The target is an EssD-like domain-containing protein from Eubacteriales, annotated as part of a type VII secretion system. The site spans a helix, neighbouring strands and several loops, and mixes nonpolar side chains with charged ones.

Target sequence: MGLFDLFKKKRNVSFAEIDSIEKAKEECRKGNLERMHIMSPIFGGSDDDSNILYVPVGINRIKEGYDDILADLVKQGKARSFDCTPEYKGNSAVPSKITITSGKDGVEVFKQTINVW

The binder is an antibody Fv, numbered sequentially along each chain. Starting design: VH: EVQLVESGGGLVQPGRSLRLSCTASGFTFNNIYMDWVRQAPGKGLEWVAEILNFQGTIHTEYAESVKGRFTISRDDSKSIVYLQMNSLRTEDTALYYCTRLNYSITPGTASFAMDVWGKGTTVTVSS VL: DIQMTQSPSSVSASVGDRVTITCRASQSISSYLNWYQQKPGKAPKLLIYKASSLASGVPSRFSGSGSGTDFTLTISSLQPEDFASYFCQQNNKTPWTFGGGTKVEME

Backbone model:
Amino acid sequence: MGLFDLFKKKRNVSFAEIDSIEKAKEECRKGNLERMHIMSPIFGGSDDDSNILYVPVGINRIKEGYDDILADLVKQGKARSFDCTPEYKGNSAVPSKITITSGKDGVEVFKQTINVW
Amino acid sequence: EVQLVESGGGLVQPGRSLRLSCTASGFTFNNIYMDWVRQAPGKGLEWVAEILNFQGTIHTEYAESVKGRFTISRDDSKSIVYLQMNSLRTEDTALYYCTRLNYSITPGTASFAMDVWGKGTTVTVSS
Amino acid sequence: DIQMTQSPSSVSASVGDRVTITCRASQSISSYLNWYQQKPGKAPKLLIYKASSLASGVPSRFSGSGSGTDFTLTISSLQPEDFASYFCQQNNKTPWTFGGGTKVEME
């Protein structure tokens, strides 16, 4: 067994098998998942568990990029609300898809979908 | 504990002015929508005005019935929202509630709702 | 303005009854509808947001459903503390408008 074989034991996570928040938190402690705010602190979002999704590493950076765009739209007065809508496969507690929409007065000005797994 | 306390209500004659205050405590006031909602005696609820201060930019909205007469403002250093009511009319008689419009959140979703209400301050406009 | 028509205006009911309250919007509001409970002499309290999500601390006997223009609040088994007035409110488009209310009274 060479040094190369040790490194191929990287993260190997079956998201379908993470079927509870407790398991998602454990995978987060292992570094296989990360915390993602539904409502960013930019908008006054808290660290309460109700405001947290557990997502694969890398997904939060995409969400943060969208939060920056949303902040600019709010500052311009073009957006007032936003929705963050996760979709799940089976009993998994890890979203498979996240759709973020925003608008004002019934007019949608932002829609992006993150395909997670 | 999260709390909103209104003050400044009273009895005034038509055409006069009154300024309501709402003091907030127990939460981070920055970047939060604050609203006024009124309830005439024995009647339903009517939204009056809304204010957001987002990163130094102020956004306001008004009900048509008060536009041009009422002005909503805020002092974030004191956590206070104001409602300046000019040219008062008898139909402005109501209990005025201060509300926080905030995200109500469950895992995987967030939507705005008036999640905190004060007890209200009474405004009576009568000759 | 989006008009919210709420029915019935009042209902007489007994503890244990199933109570259903309806709210109709004059145009589509998607799922941007909240429900509030108001007891006599008190401020309103958030009950349901986004048509069907229970606010924190709200008992599971309360449920909401609907999208578009037609919405329903259901109390599956009425309790003594549920005698109150109930208001729907749309938050799709300013001005934010409320239904006229439904008073749930003890029979």

None of these binders has been made or assayed, so every structure and binding outcome is computed. Each step edits the best design so far, called the template, and is compared with it.

Step 1 evaluates heavy-chain H59D, which is predicted to hurt binding. In CDR-H2, His59 hydrogen-bonds to the backbone of target Val74. Asp59 exchanges this for a salt bridge with target Lys104, and the new charge pair apparently does not repay the loss.

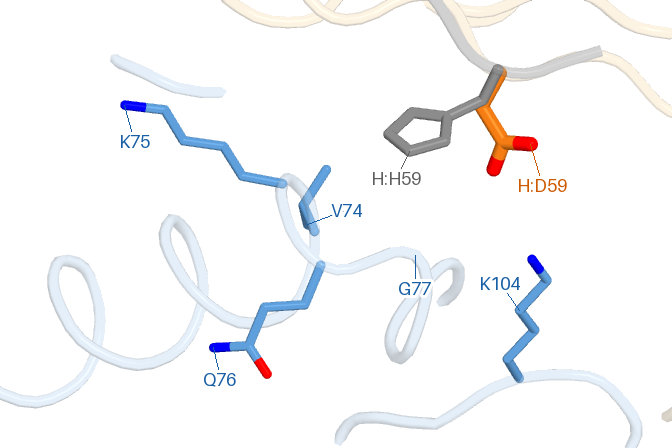
Heavy-chain H59D near target Val74 and Lys104, with the old side chain gray, the new one orange and target residues blue. Only one of the repeated predictions is pictured each time, with dashes for its possible hydrogen bonds; the description keeps to bonds found in a majority of the models.

In step 2, the variant combining heavy-chain G108A and light-chain T94V roughly ties with the template on predicted affinity. CDR-H3 position 108 only grazes target Cys84, Thr85 and Pro86 as either residue. In CDR-L3, Val94 loses both hydrogen bonds that Thr94 makes to target Asp105, while heavy-chain Ile105 gains packing against target Ile38. These changes may offset each other, and the template stays.

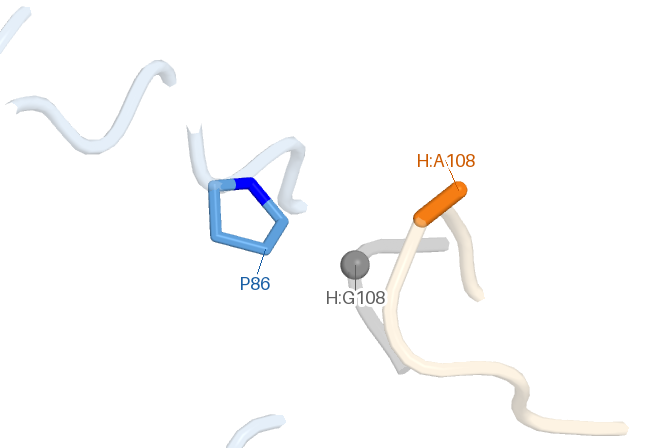
Heavy-chain G108A beside target Pro86, with the old binder laid onto the new pose.

In step 3, heavy-chain E50W is a strongly affinity-reducing edit in the modelled complex. Glu50 of CDR-H2 forms a salt bridge with target Arg80. Tryptophan removes the charge and adds bulk, either of which could be responsible, but the variant cannot be placed reliably on the target.

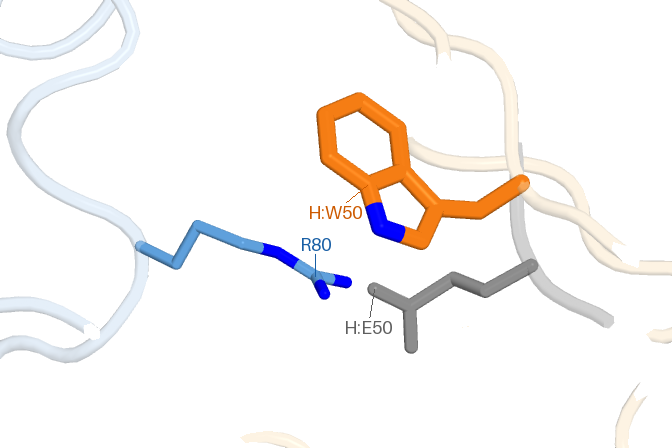
Heavy-chain E50W with target Arg80.

Step 4 evaluates heavy-chain F54S, which is predicted to hurt binding badly. Phe54, in CDR-H2, lies against target Ile42, Phe43, Ala71, Val74 and Lys75. Serine is probably too small and polar to cover this largely hydrophobic patch, and no dependable complex emerges.

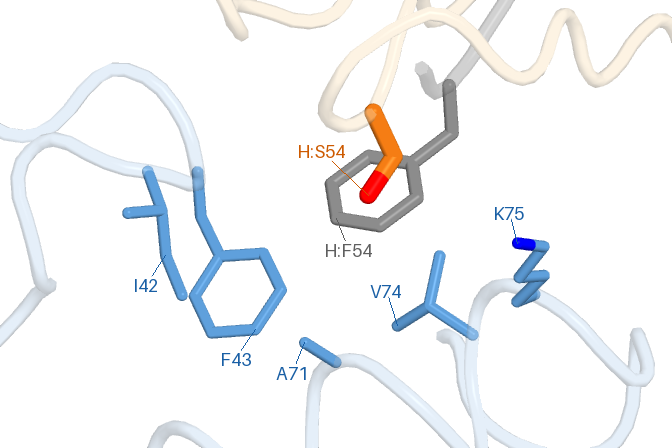
Heavy-chain F54S among target Ile42, Phe43, Ala71, Val74 and Lys75.

In step 5, the heavy-chain Y33D/Q55S variant loses heavily to the template on computed affinity. Tyr33 of CDR-H1 rests against target Arg80, while Gln55 of CDR-H2 only brushes target Ile42 and Lys75. The variant's placement is uncertain, and this step cannot separate the two edits.

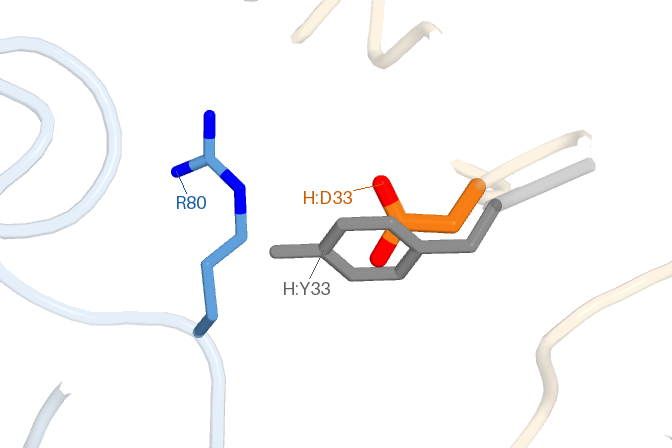
Heavy-chain Y33D with target Arg80.

In step 6, light-chain T94L is an affinity-enhancing edit in the modelled complex. Leu94 keeps the backbone hydrogen bond to target Asp105 and gives up the one from the threonine side chain. The hydroxyl thus seems dispensable, and the retained backbone bond may distinguish leucine from the earlier valine. The contacts do not explain the gain over threonine. T94L enters the template.

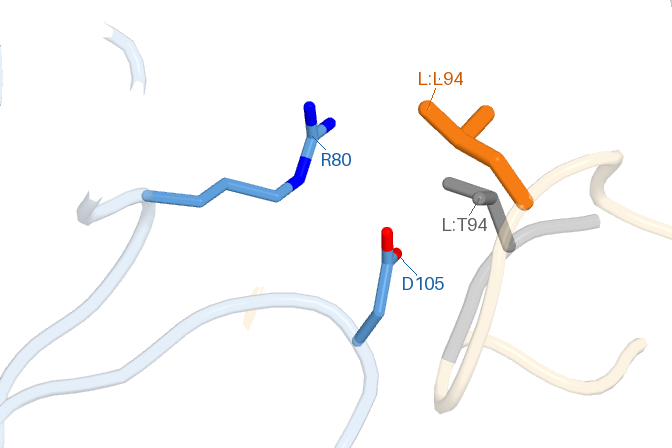
Light-chain T94L with target Arg80 and Asp105.

Step 7 evaluates heavy-chain F54E with light-chain K93N, a pair predicted to hurt binding severely. In the template, heavy-chain Phe54 covers the hydrophobic patch and CDR-L3 Lys93 leans on target Asp105. The variant has no trustworthy bound structure. A carboxylate on that patch is plausibly costly, though the lysine edit may contribute.

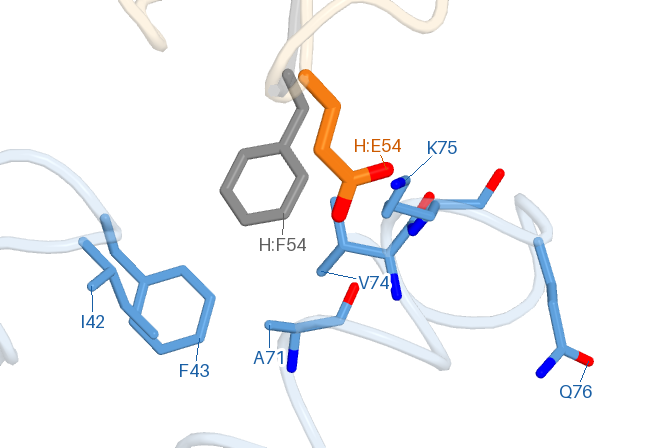
Heavy-chain F54E near target Ile42, Phe43, Ala71, Val74 and Lys75.

In step 8, the heavy-chain F54L variant loses to the template on predicted affinity. Leu54 keeps target Phe43, Val74 and Lys75 and picks up Ile42, but misses Ala71. Heavy-chain Gln55 gains a hydrogen bond to target Lys75. The loss is milder than with serine, suggesting that hydrophobicity does part of the job and the broad aromatic ring does the rest.

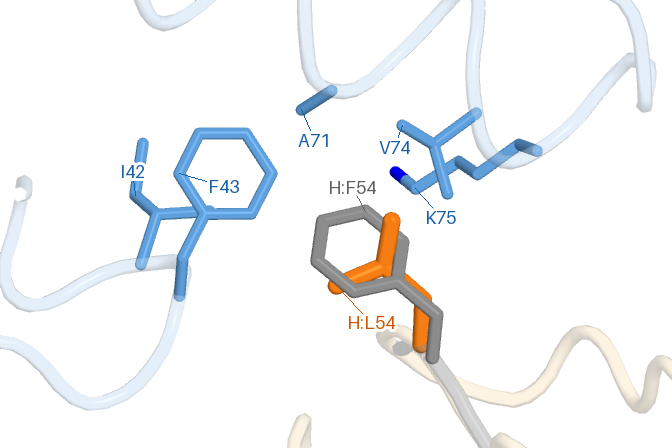
Heavy-chain F54L among target Ile42, Phe43, Ala71, Val74 and Lys75.

In step 9, heavy-chain F112M is about affinity-neutral in the modelled complex. Phe112 of CDR-H3 contacts target Ser81, whereas Met112 contacts target Arg80. One sizeable nonpolar side chain seems to stand in for another, and the template keeps phenylalanine.

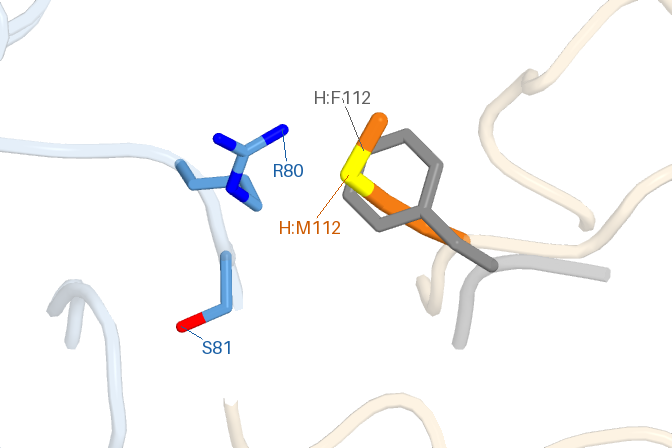
Heavy-chain F112M with target Arg80 and Ser81.

Step 10 evaluates heavy-chain N31Y/Y103F, which is predicted to help binding. In CDR-H1, Asn31 hydrogen-bonds to the backbone of target Ile42. Tyr31 instead nestles against target Phe43, Val74 and Phe82 and bonds to the backbone of target Arg80. In CDR-H3, Tyr103 contacts target Met39, and Phe103 extends this to target Ser81 and Phe82. More aromatic coverage of nonpolar surface is a likely reason, though neither edit is isolated. Both enter the template.

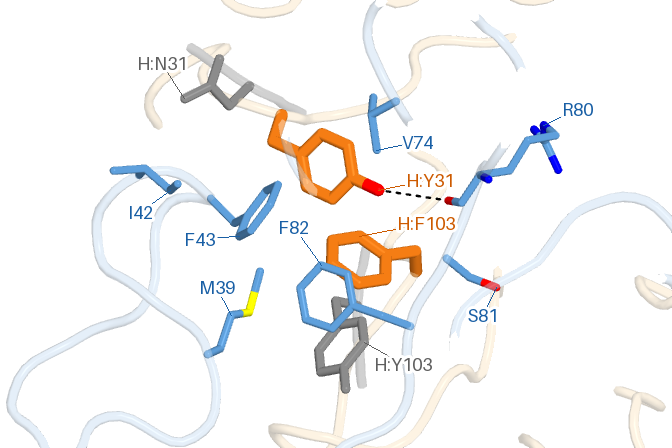
Heavy-chain N31Y/Y103F with target Met39, Phe43, Val74, Arg80, Ser81 and Phe82.

In step 11, the heavy-chain Q55N variant falls far behind the template on computed affinity. By now Gln55 both lies along target Lys75 and hydrogen-bonds to it. Asparagine keeps the amide but is one methylene shorter, so it may lack the reach. Without a reliable model of the complex, this remains an inference.

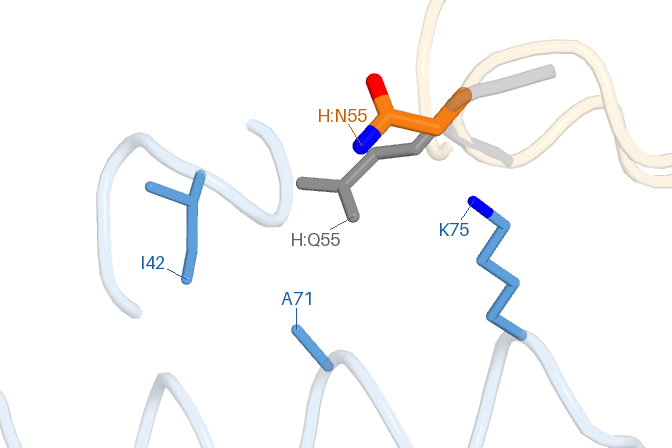
Heavy-chain Q55N with target Ile42, Ala71 and Lys75.

In step 12, heavy-chain P107S is an affinity-reducing edit in the modelled complex. Pro107 of CDR-H3 sits against target Ile38 and Asn51, while Ser107 merely skims target Pro86. Heavy-chain Ile105 gains contact with target Asn51 and light-chain Tyr32 a hydrogen bond to target Asp83, but heavy-chain Tyr31 loses its bond to target Arg80. Proline may supply both packing and loop rigidity.

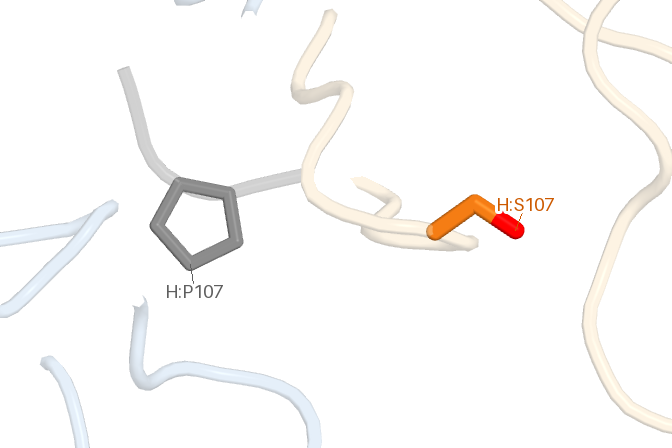
Heavy-chain P107S, with no target residue close enough to be drawn.

Step 13 evaluates heavy-chain Y31K/A110L, which is predicted to hurt binding greatly. Lys31 bonds to the backbone of target Pro41 and lies along Ile42, Phe43 and Gly44, abandoning the tyrosine's contacts with target Val74, Arg80 and Phe82. In CDR-H3, Leu110 trades alanine's backbone hydrogen bond to target Asp83 for packing against target Ile38, Met39 and Phe82. Other CDR-H3 contacts shift, and heavy-chain Thr57 and His59 lose target Lys75. The pair seems to disturb the wider interface, with neither edit separately accountable.

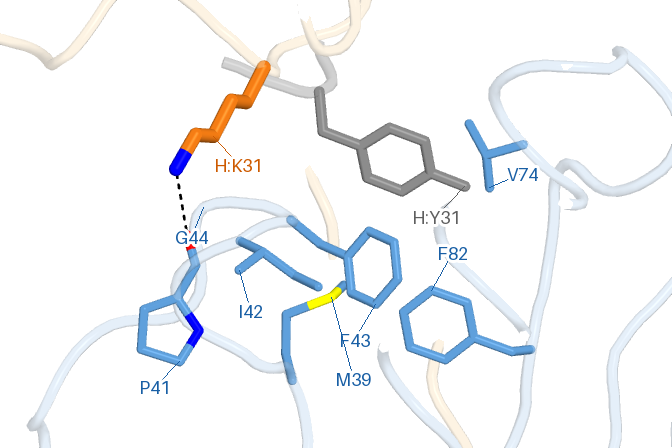
Heavy-chain Y31K with target Pro41, Ile42, Phe43, Gly44, Val74 and Phe82.

In step 14, the heavy-chain Y33D variant loses to the template by a wide margin on predicted affinity. Tyr33 here lies against target Arg80 and hydrogen-bonds to its backbone, whereas Asp33 yields no credible bound arrangement. This edit is therefore damaging without Q55S. Aspartate complements arginine in charge, but apparently cannot replace the ring's surface and reach.

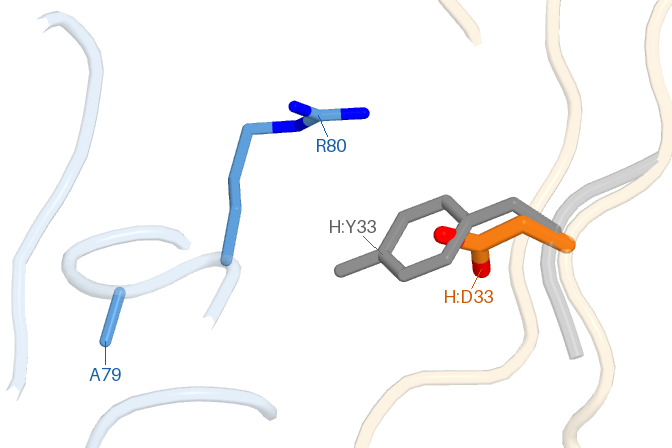
Heavy-chain Y33D with target Ala79 and Arg80.

In step 15, heavy-chain E50L is computed to be a strongly affinity-reducing edit. Leucine cannot form the salt bridge to target Arg80, and the binder's position becomes uncertain. Since leucine is much nearer glutamate in size than tryptophan is, lost charge is the simplest explanation for both results.

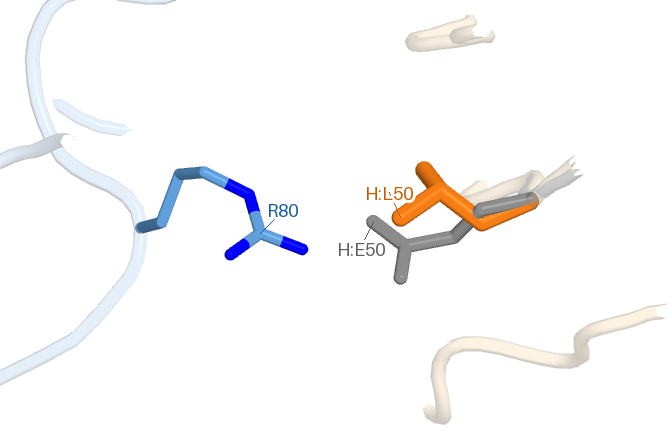
Heavy-chain E50L with target Arg80.

Step 16 evaluates light-chain N92L, which is predicted to help binding. In the template, CDR-L3 Asn92 has only glancing contact with target Asp105 and Gly106. Leu92 settles against that glycine, whose lack of a side chain leaves the backbone accessible. This packing seems to outweigh the loss of the backbone hydrogen bond from light-chain Leu94 to target Asp105. N92L enters the template.

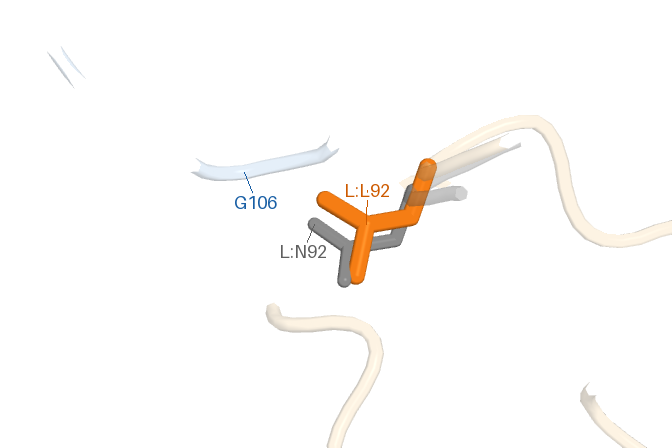
Light-chain N92L with target Gly106.

The best design overall carries heavy-chain N31Y/Y103F and light-chain N92L/T94L. It is predicted to bind far better than the start, and its interface is modelled with confidence.

Final design: VH: EVQLVESGGGLVQPGRSLRLSCTASGFTFNYIYMDWVRQAPGKGLEWVAEILNFQGTIHTEYAESVKGRFTISRDDSKSIVYLQMNSLRTEDTALYYCTRLNFSITPGTASFAMDVWGKGTTVTVSS VL: DIQMTQSPSSVSASVGDRVTITCRASQSISSYLNWYQQKPGKAPKLLIYKASSLASGVPSRFSGSGSGTDFTLTISSLQPEDFASYFCQQNLKLPWTFGGGTKVEME

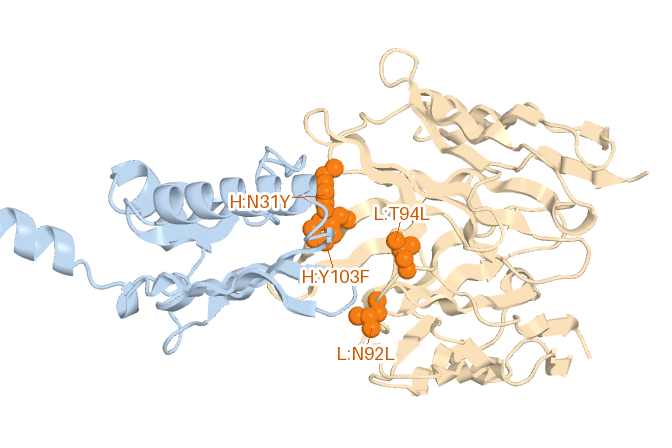
The whole final complex, with the target pale blue, the binder pale orange and side chains that differ from the start as orange spheres.

The predictions favor a binder that surrounds target Arg80, with glutamate at heavy-chain 50 for the salt bridge and tyrosine at heavy-chain 33 for packing. Light-chain Trp96, never edited, and heavy-chain Phe112, where methionine is tolerated, complete that group. The hydrophobic surface around target Met39, Phe43, Val74 and Phe82 is best served by aromatics: heavy-chain Phe54, and heavy-chain Tyr31 and Phe103 as a pair. The models also prefer the long amide of heavy-chain Gln55 at target Lys75, proline at heavy-chain 107, and leucines at light-chain 92 and 94 near the target's Asp105 loop.

The predictions argue against removing the charge at heavy-chain 50, replacing the rings at heavy-chain 33 and 54 with smaller or polar groups, and shortening heavy-chain 55. They also disfavor trading established contacts for merely plausible new ones, as with aspartate at heavy-chain 59 or the heavy-chain Y31K/A110L pair.